The starting design is a nanobody that lies across the exposed strands of a cold shock domain-containing protein from Vibrionaceae, touching it with all three CDR loops. The structures and binding outcomes described here come from a predictive model, and none has been measured.

Target sequence: MANHRGYITVYEPLKGIGFIRRDRGKDVFLHYSNLDCPEESIIPGAYVTFELKDTPKGPRAEKIQVIGSID

Starting nanobody: QVQLQESGGGLVQAGGSLRLSCAASGSVSVILAEDWDRQAPGKQRELVATITDDGITNYADSVKGRFTISRDNAKNTVYLQMNSLKPEDTAVYYCNAIAYGDNGRYGNYWGQGTQVTVSS

The two are predicted to dock like this:
């Protein structure tokens, strides 16, 4: 079960990359290959859950799912 | 901060090849992805190719099969191999790095560009 949350600040579909902002900590890197949801749902402001993977270049998100939409 | 310097541009005949290089310096350990973009006169800048720090690549449809992006991590240098060049590939080519800034937020860092001119 993914135990981290944040919202999408940017997603660039032609590059397949984006970032998730959290209440605390660095922005978390998102790559489209780690999505567990439709790519079209990854838009700025979408609220997501994810597994956090520490890497030498910083935190990365895996198993990313949209958990709500802002009405 | 990250500094980028492009090289390898020039004049080439249609059907020819060029290899562009983008050397990164400064805070290179925080680079998450690099791109090649291009801008022809009077046109908007467009993405050509991108490579993530773990080697995943994507290309614009207009260059698929002709261009290859690659990275040499030992030299902190990203390459764009451009084959089967066409006059419509004429543009200034820019290198971009996506990296964390000092506050932990991502940022984009651009080189100054290198001119590629393809004659018919």
């Amino acid at each position: 079960m993914a135990n981290h949350r944040g919202y999408i600040t940017v997603y660039e579909p032609l590059k397949g990359i984006g970032f998730i902002r959290r209440d605390r900590g660095k922005d978390v890197f998102l790559h489209y290959s780690n999505l567990d949801c439709p790519e079209e749902s990854i838009i700025p402001g979408a609220y997501v859950t994810f597994e956090l993977k520490d890497t030498p270049k910083g935190p990365r998100a895996e198993k990313i799912q949209v958990i709500g939409s802002i009405d | 901060q990250v500094q980028l310097q492009e090289s390898g541009g020039g004049l080439v005949q249609a059907g020819g090849s060029l290899r562009l290089s983008c050397a990164a310096s400064g805070s290179v350990s925080v680079i998450l992805a690099e791109d090649w973009d291009r801008q022809a006169p009077g046109k908007q800048r467009e993405l050509v190719a991108t490579i993530t720090d773990d080697g995943i690549t994507n290309y614009a449809d207009s260059v698929k099969g002709r261009f290859t992006i690659s990275r040499d991590n030992a030299k902190n240098t990203v390459y764009l191999q451009m084959n089967s060049l066409k006059p419509e590939d004429t543009a200034v080519y820019y290198c971009n790095a996506i990296a964390y800034g000092d506050n932990g937020r991502y940022g984009n860092y651009w080189g100054q560009g290198t001119q590629v001119t393809v004659s018919s």

Residues are numbered sequentially along each chain, not by an antibody scheme. The binder's Leu32, Ile98, Tyr100 and Tyr106 gather around target Phe19, and Leu32 also reaches target Phe29 and Lys57. Charged residues border this aromatic patch: binder Asp35 pairs with target Lys15, and binder Asp53 with target Arg60. CDR3 hydrogen-bonds to target Asp27, and the backbone of binder Ile31 to target Lys57.

Round 1 makes the swaps N58K and Y106P, and the result scores far above the start. Binder Asn58 only grazes the target, whereas the longer lysine lies against target Tyr32. Proline at 106 gives up target Val10 and a backbone hydrogen bond to Asp27, but rests against both Phe19 and Asp27. Nearby, binder Arg105 gains a salt bridge to that aspartate, while Tyr100 loses its bond to the backbone of target Pro59. Proline may help by stiffening CDR3, although the two swaps cannot be separated here. This design becomes the incumbent, the base for further swaps.

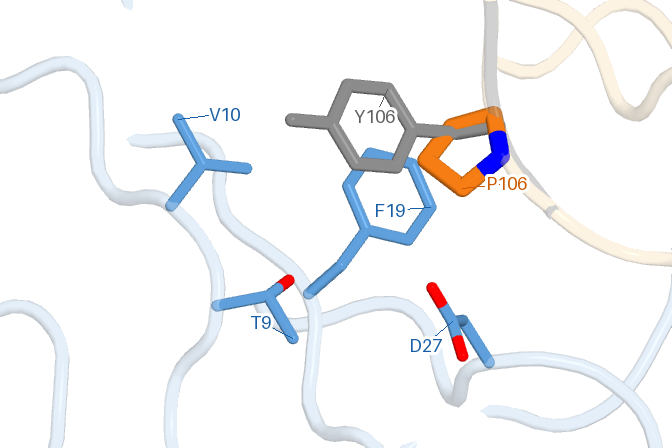
Y106P, with the old side chain in gray, the new one in orange, and target Thr9, Val10, Phe19 and Asp27 in blue. Each close-up shows one of several predicted models, with close polar atoms joined by dashes; a bond that most other predictions lack is treated as absent in the text.

In round 2, T52I, I56S and I98V together rank better than the incumbent. Isoleucine at 52 settles against target Phe29 and His31, where threonine makes little contact, plausibly giving those rings a nonpolar cover. The other swaps shed contact: binder Ser56 hardly reaches target His31, and Val98 keeps target Phe19 but leaves Ile17. All three are carried forward.

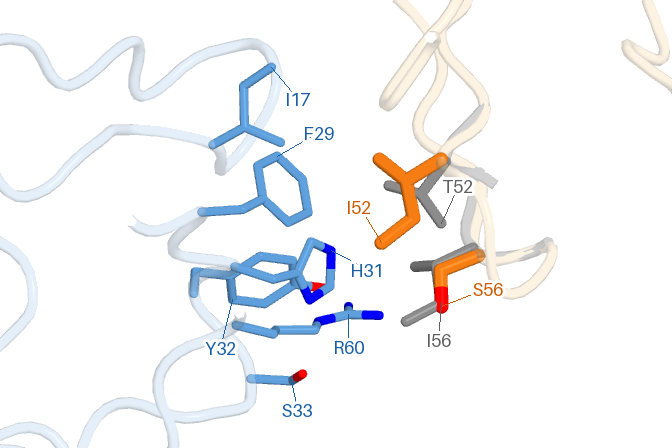
T52I and I56S beside target Ile17, Phe29 and His31.

With D53Y, G107A and N108D, the round 3 design is more likely to bind, by the model. Binder Tyr53 trades the salt bridge with target Arg60 for a hydrogen bond and adds contact with target Phe29, so its ring and hydroxyl appear to suit both neighbors. The backbone of binder Ser29 gains a bond to target Lys57, while Tyr100 loses packing against target Asp27. Neither Ala107 nor Asp108 holds a lasting contact. This is the new incumbent.

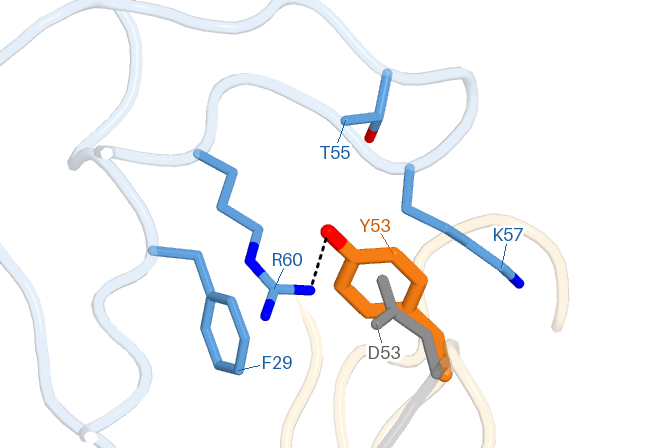
D53Y among target Phe29, Thr55, Lys57 and Arg60.

Round 4 tries V28S, Y53F and K58R, which rank far worse and are dropped. Phenylalanine at 53 keeps its packing but lacks the hydroxyl that bonds to target Arg60, a possible cost. Binder Arg58 actually adds a salt bridge to target Glu39 and a bond to the backbone of Pro13, and position 28 stays peripheral. The contacts do not explain so large a fall.

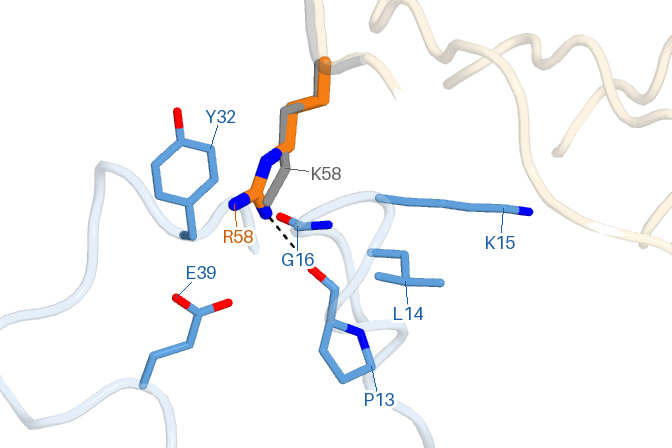
K58R with target Pro13, Lys15, Tyr32 and Glu39.

Y53L, S56D and Y100K, in round 5, are computed to be strongly unfavorable. The model cannot place this nanobody reliably, so only the old contacts offer clues. Two binder tyrosines are removed, one from target Phe29 and Arg60, the other from target Phe19, Lys26 and the Asp27 backbone. A lysine beside target Lys26 might also be repelled.

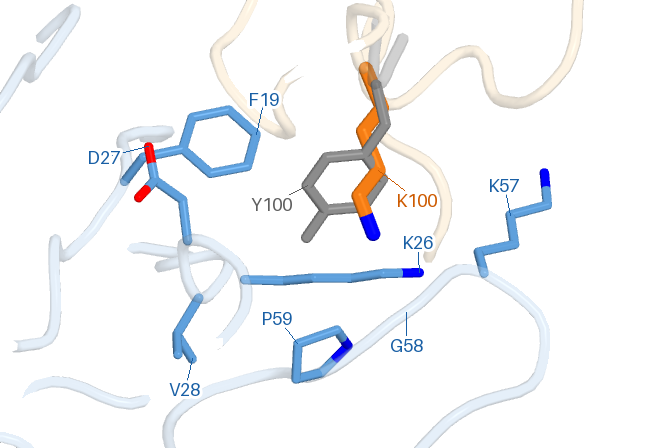
Y100K near target Phe19, Lys26, Asp27 and Pro59.

Round 6 combines A33V, I52E and V98M and scores far below the incumbent. Binder Val33 and Met98 both pick up target Ile17, and Glu52 forms a salt bridge with target Arg60. However, binder Leu32 leaves target Phe29, and Lys58 leaves target Tyr32. The added bulk may displace these neighbors, and a carboxylate against Phe29 may be costly to strip of water.

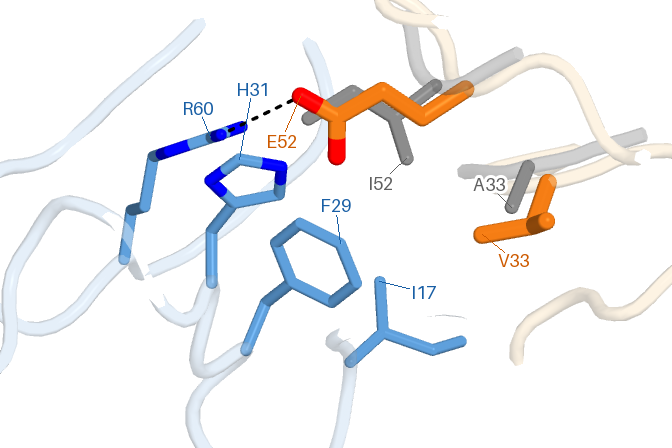
I52E and A33V with target Ile17, Phe29, His31 and Arg60.

The swaps of round 7, T50Q, I52Y and Y53D, leave the design much less likely to bind, by the model. Binder Gln50 stays on target Lys15, and Tyr52 bonds to that lysine's backbone, but neither position 52 nor 53 now covers target Phe29. The incumbent's salt bridge from Asp54 to target Arg60 also goes. New hydrogen bonds around target Leu14 and Lys15 apparently cannot make up the loss.

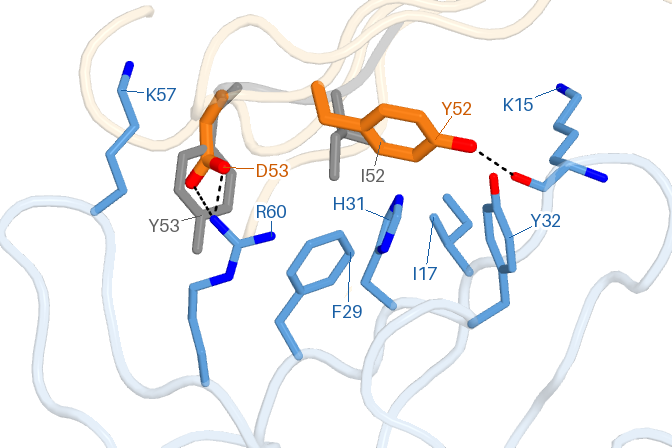
I52Y and Y53D beside target Lys15, Phe29, His31 and Arg60.

Round 8 introduces I52G and K58N, and the pair ranks far worse. No dependable binding arrangement emerges. Glycine has no side chain to lay on target Phe29 and His31, and asparagine is probably too short to replace a lysine that, in the incumbent, spans target Lys15 and Tyr32.

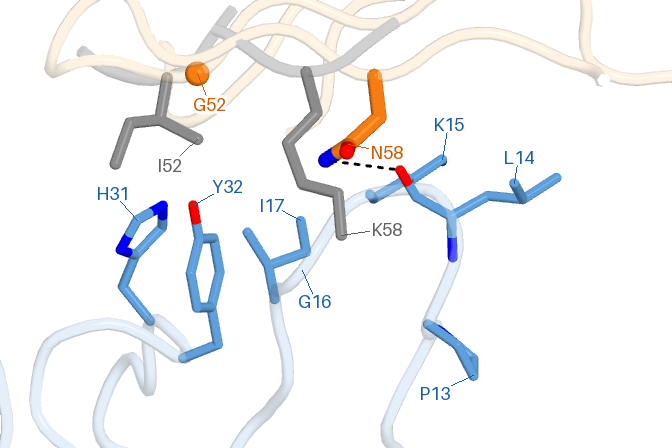
K58N and I52G with target Lys15, Ile17, His31 and Tyr32.

In round 9, S29T, L32F and I52D score far below the incumbent. Binder Thr29 loses the backbone bond to target Lys57, and Phe32 keeps both target phenylalanines but also leaves that lysine. Binder Asp52 hydrogen-bonds to target His31 while abandoning Phe29, and Tyr100 comes off target Phe19. Poorer coverage of the aromatic patch is a likely contributor.

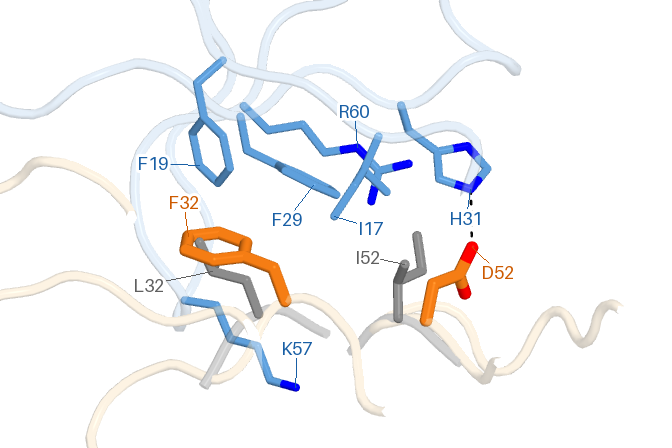
L32F and I52D among target Phe19, Phe29, His31 and Lys57.

Round 10 brings V28T, G101R and N103D, a set computed to be favorable. Binder Thr28 only brushes target Lys57, as valine does, and positions 101 and 103 make no stable contact before or after. The visible gain is indirect: the salt bridge from binder Arg105 to target Asp27, which has lapsed since round 1, returns. The new charges may adjust the shape of CDR3, but the contacts do not establish this. All three swaps enter the incumbent.

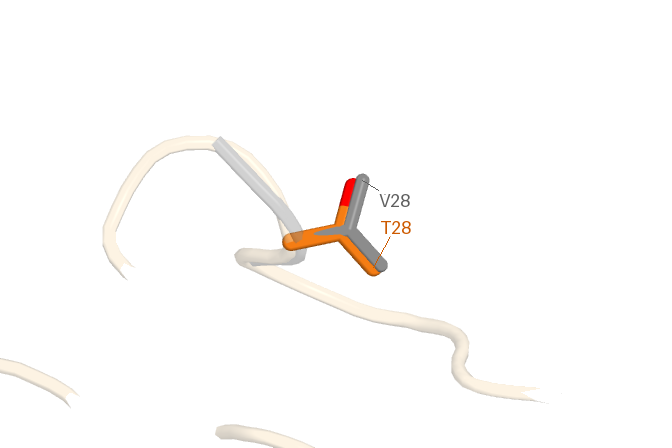
V28T, with no target residue near enough to be drawn.

I31R and D35F, in round 11, rank far worse. The model finds no convincing placement for the binder. Phenylalanine at 35 cannot keep the salt bridge to target Lys15, and arginine at 31 brings positive charge to a position whose backbone binds target Lys57. Either could be responsible.

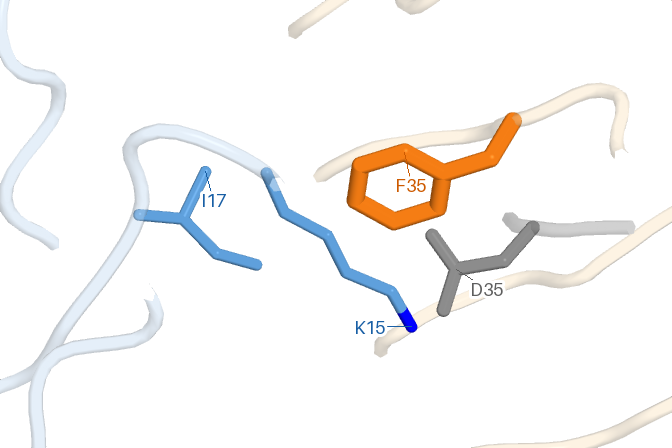
D35F beside target Lys15 and Ile17.

Round 12 restores two starting residues through Y53D and S56I, and scores below the incumbent. Binder Asp53 regains its salt bridge to target Arg60, but Asp54 loses its own, and the tyrosine's packing on target Phe29 and Lys57 disappears. The backbones of binder Ser29 and Ile31 release that lysine too. Since Ile56 merely skims target His31, position 53 is the likelier cause.

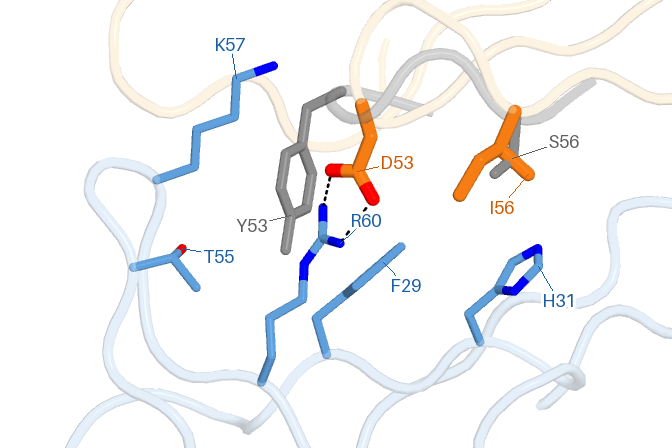
Y53D and S56I with target Phe29, His31, Lys57 and Arg60.

With T50S, I52P and Y100D, the round 13 design is far less likely to bind, by the model, and has no reliable docked position. The swaps alter residues that rest on target Lys15, Phe29 and Phe19, respectively. Proline may distort CDR2, while aspartate at 100 replaces a ring with a negative charge that target Asp27 could repel.

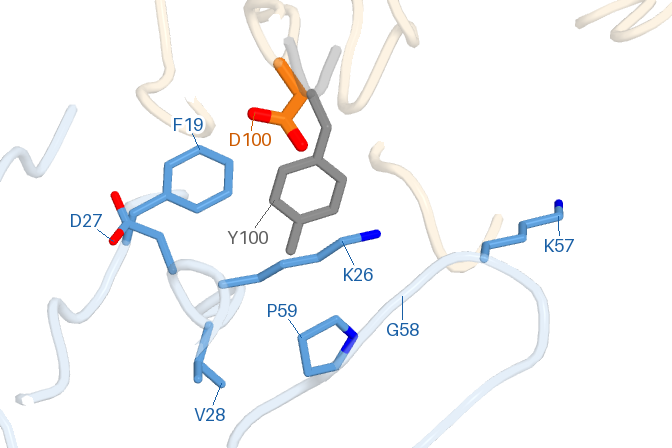
Y100D near target Phe19, Lys26 and Asp27.

Round 14 tests D54E, S56R and R105T, which are computed to be strongly unfavorable. Binder Glu54 preserves the bridge to target Arg60, and Arg56 gains contact with target His31 and Ser33. Binder Thr105, however, scarcely reaches target Arg21 or Asp27, and the salt bridge there is gone. That loss may matter, though binder Tyr53 also slips off target Phe29, and Ile31 loses its bond to target Lys57.

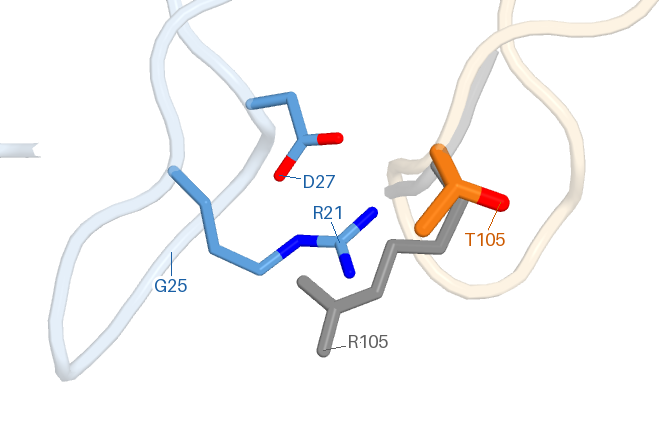
R105T with target Arg21, Gly25 and Asp27.

In round 15, L32Y, V98Y and R105Q rank far worse. The binder's new Tyr32 hydrogen-bonds to the target backbone from Lys57 to Pro59, and Tyr98 bonds to target Glu12. In exchange, position 98 leaves target Phe19, binder Ser29 and Ile31 lose their bonds to target Lys57, and neutral Gln105 cannot form a salt bridge with target Asp27. The larger rings seem to gain their bonds at the expense of the existing fit.

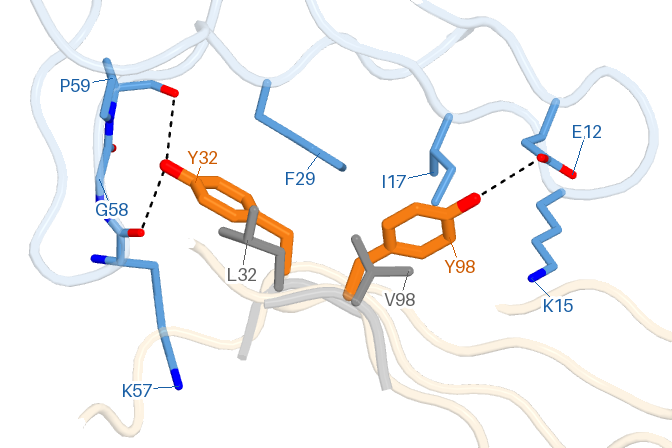
L32Y and V98Y among target Glu12, Ile17, Phe29 and Lys57.

Round 16 applies Y53D, K58N and P106Y, all returns to the starting sequence, and scores far below the incumbent. Binder Asp53 leaves target Phe29, and Asn58 exchanges packing on target Lys15 and Tyr32 for a bond to the Leu14 backbone. Binder Tyr106 recovers its original contacts, but Arg105 loses its salt bridge. The fall is larger than in round 12, suggesting that the round 1 pair still matters.

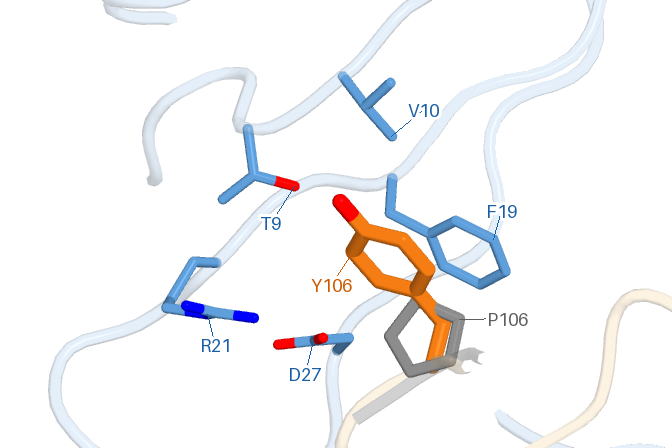
P106Y beside target Val10, Phe19, Arg21 and Asp27.

Y53D and K58V, in round 17, make binding much less likely, by the model. Binder Asp53 again gives up target Phe29, and the CDR1 backbone again releases target Lys57. Short Val58 misses target Tyr32 and only grazes Leu14 and Lys15. Set against the milder loss in round 12, which shares Y53D, this points to a contribution from binder Lys58.

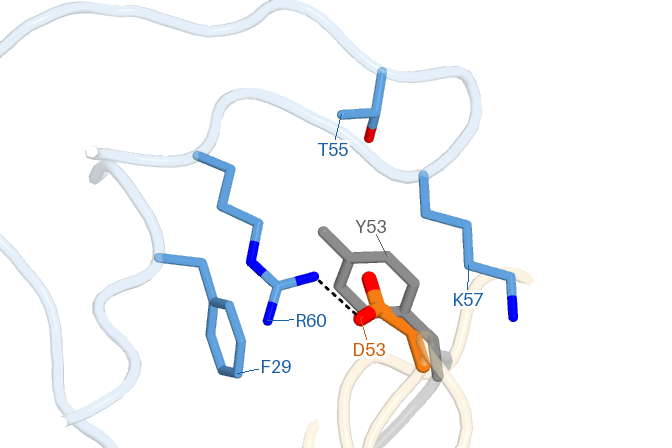
Y53D with target Phe29, Thr55, Lys57 and Arg60.

Round 18 makes E34M, Y53F and D108N, and the design ranks far worse. Binder positions 34 and 108 have little or no target contact in either form. Binder Phe53 retains target Phe29 and Lys57 but loses the hydrogen bond to Arg60, and the CDR1 backbone bonds to target Lys57 vanish. Together with round 4, this implicates the tyrosine hydroxyl, although neither round changes it alone.

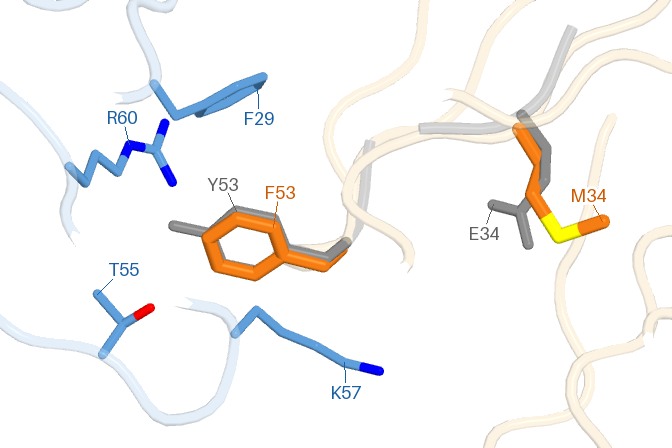
Y53F and E34M, shown with target Phe29, Lys57 and Arg60.

The best design overall is the incumbent from round 10, which ranks far better than the start and has a confidently predicted interface. It carries V28T, T52I, D53Y, I56S, N58K, I98V, G101R, N103D, Y106P, G107A and N108D.

Final nanobody: QVQLQESGGGLVQAGGSLRLSCAASGSTSVILAEDWDRQAPGKQRELVATIIYDGSTKYADSVKGRFTISRDNAKNTVYLQMNSLKPEDTAVYYCNAVAYRDDGRPADYWGQGTQVTVSS

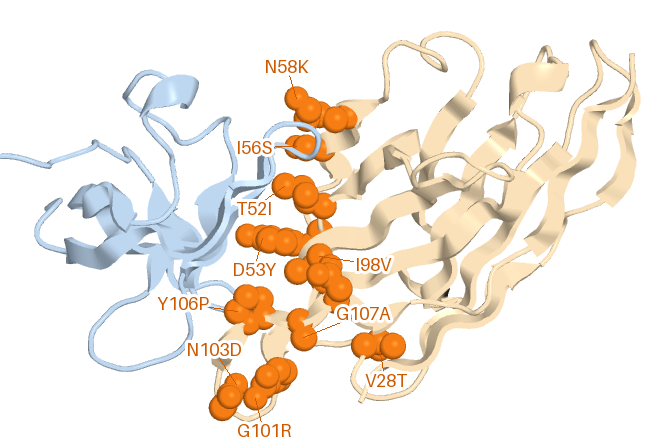
The whole final complex, with the target in pale blue, the binder in pale orange and the side chains that differ from the start as orange spheres.

The predictions favor a binder that covers the target's two exposed phenylalanines with well-fitted nonpolar side chains. Binder Leu32, Val98, Tyr100 and Pro106 meet target Phe19, while binder Leu32, Ile52 and Tyr53 meet target Phe29. Because swaps always come in groups, preferences at single positions are inferences. Position 52 appears to want a medium-sized aliphatic residue, and position 53 a ring with a hydroxyl for target Arg60. At 58, lysine across target Lys15 and Tyr32 fares best, ahead of designs with asparagine, valine or even arginine.

Around that center, the favored design pairs charges: binder Asp35 with target Lys15, Asp54 with target Arg60, and Arg105 with target Asp27. It also keeps backbone hydrogen bonds from binder Ser29 and Ile31 to target Lys57, and from Gly104 to target Asp27. The predictions argue against acids, glycine, proline or tyrosine at 52, charged replacements for Tyr100, larger residues at 32 and 98, and removing the charge at 35 or 105. Nor do they reward extra hydrogen bonds or salt bridges that come with less cover over the aromatic patch.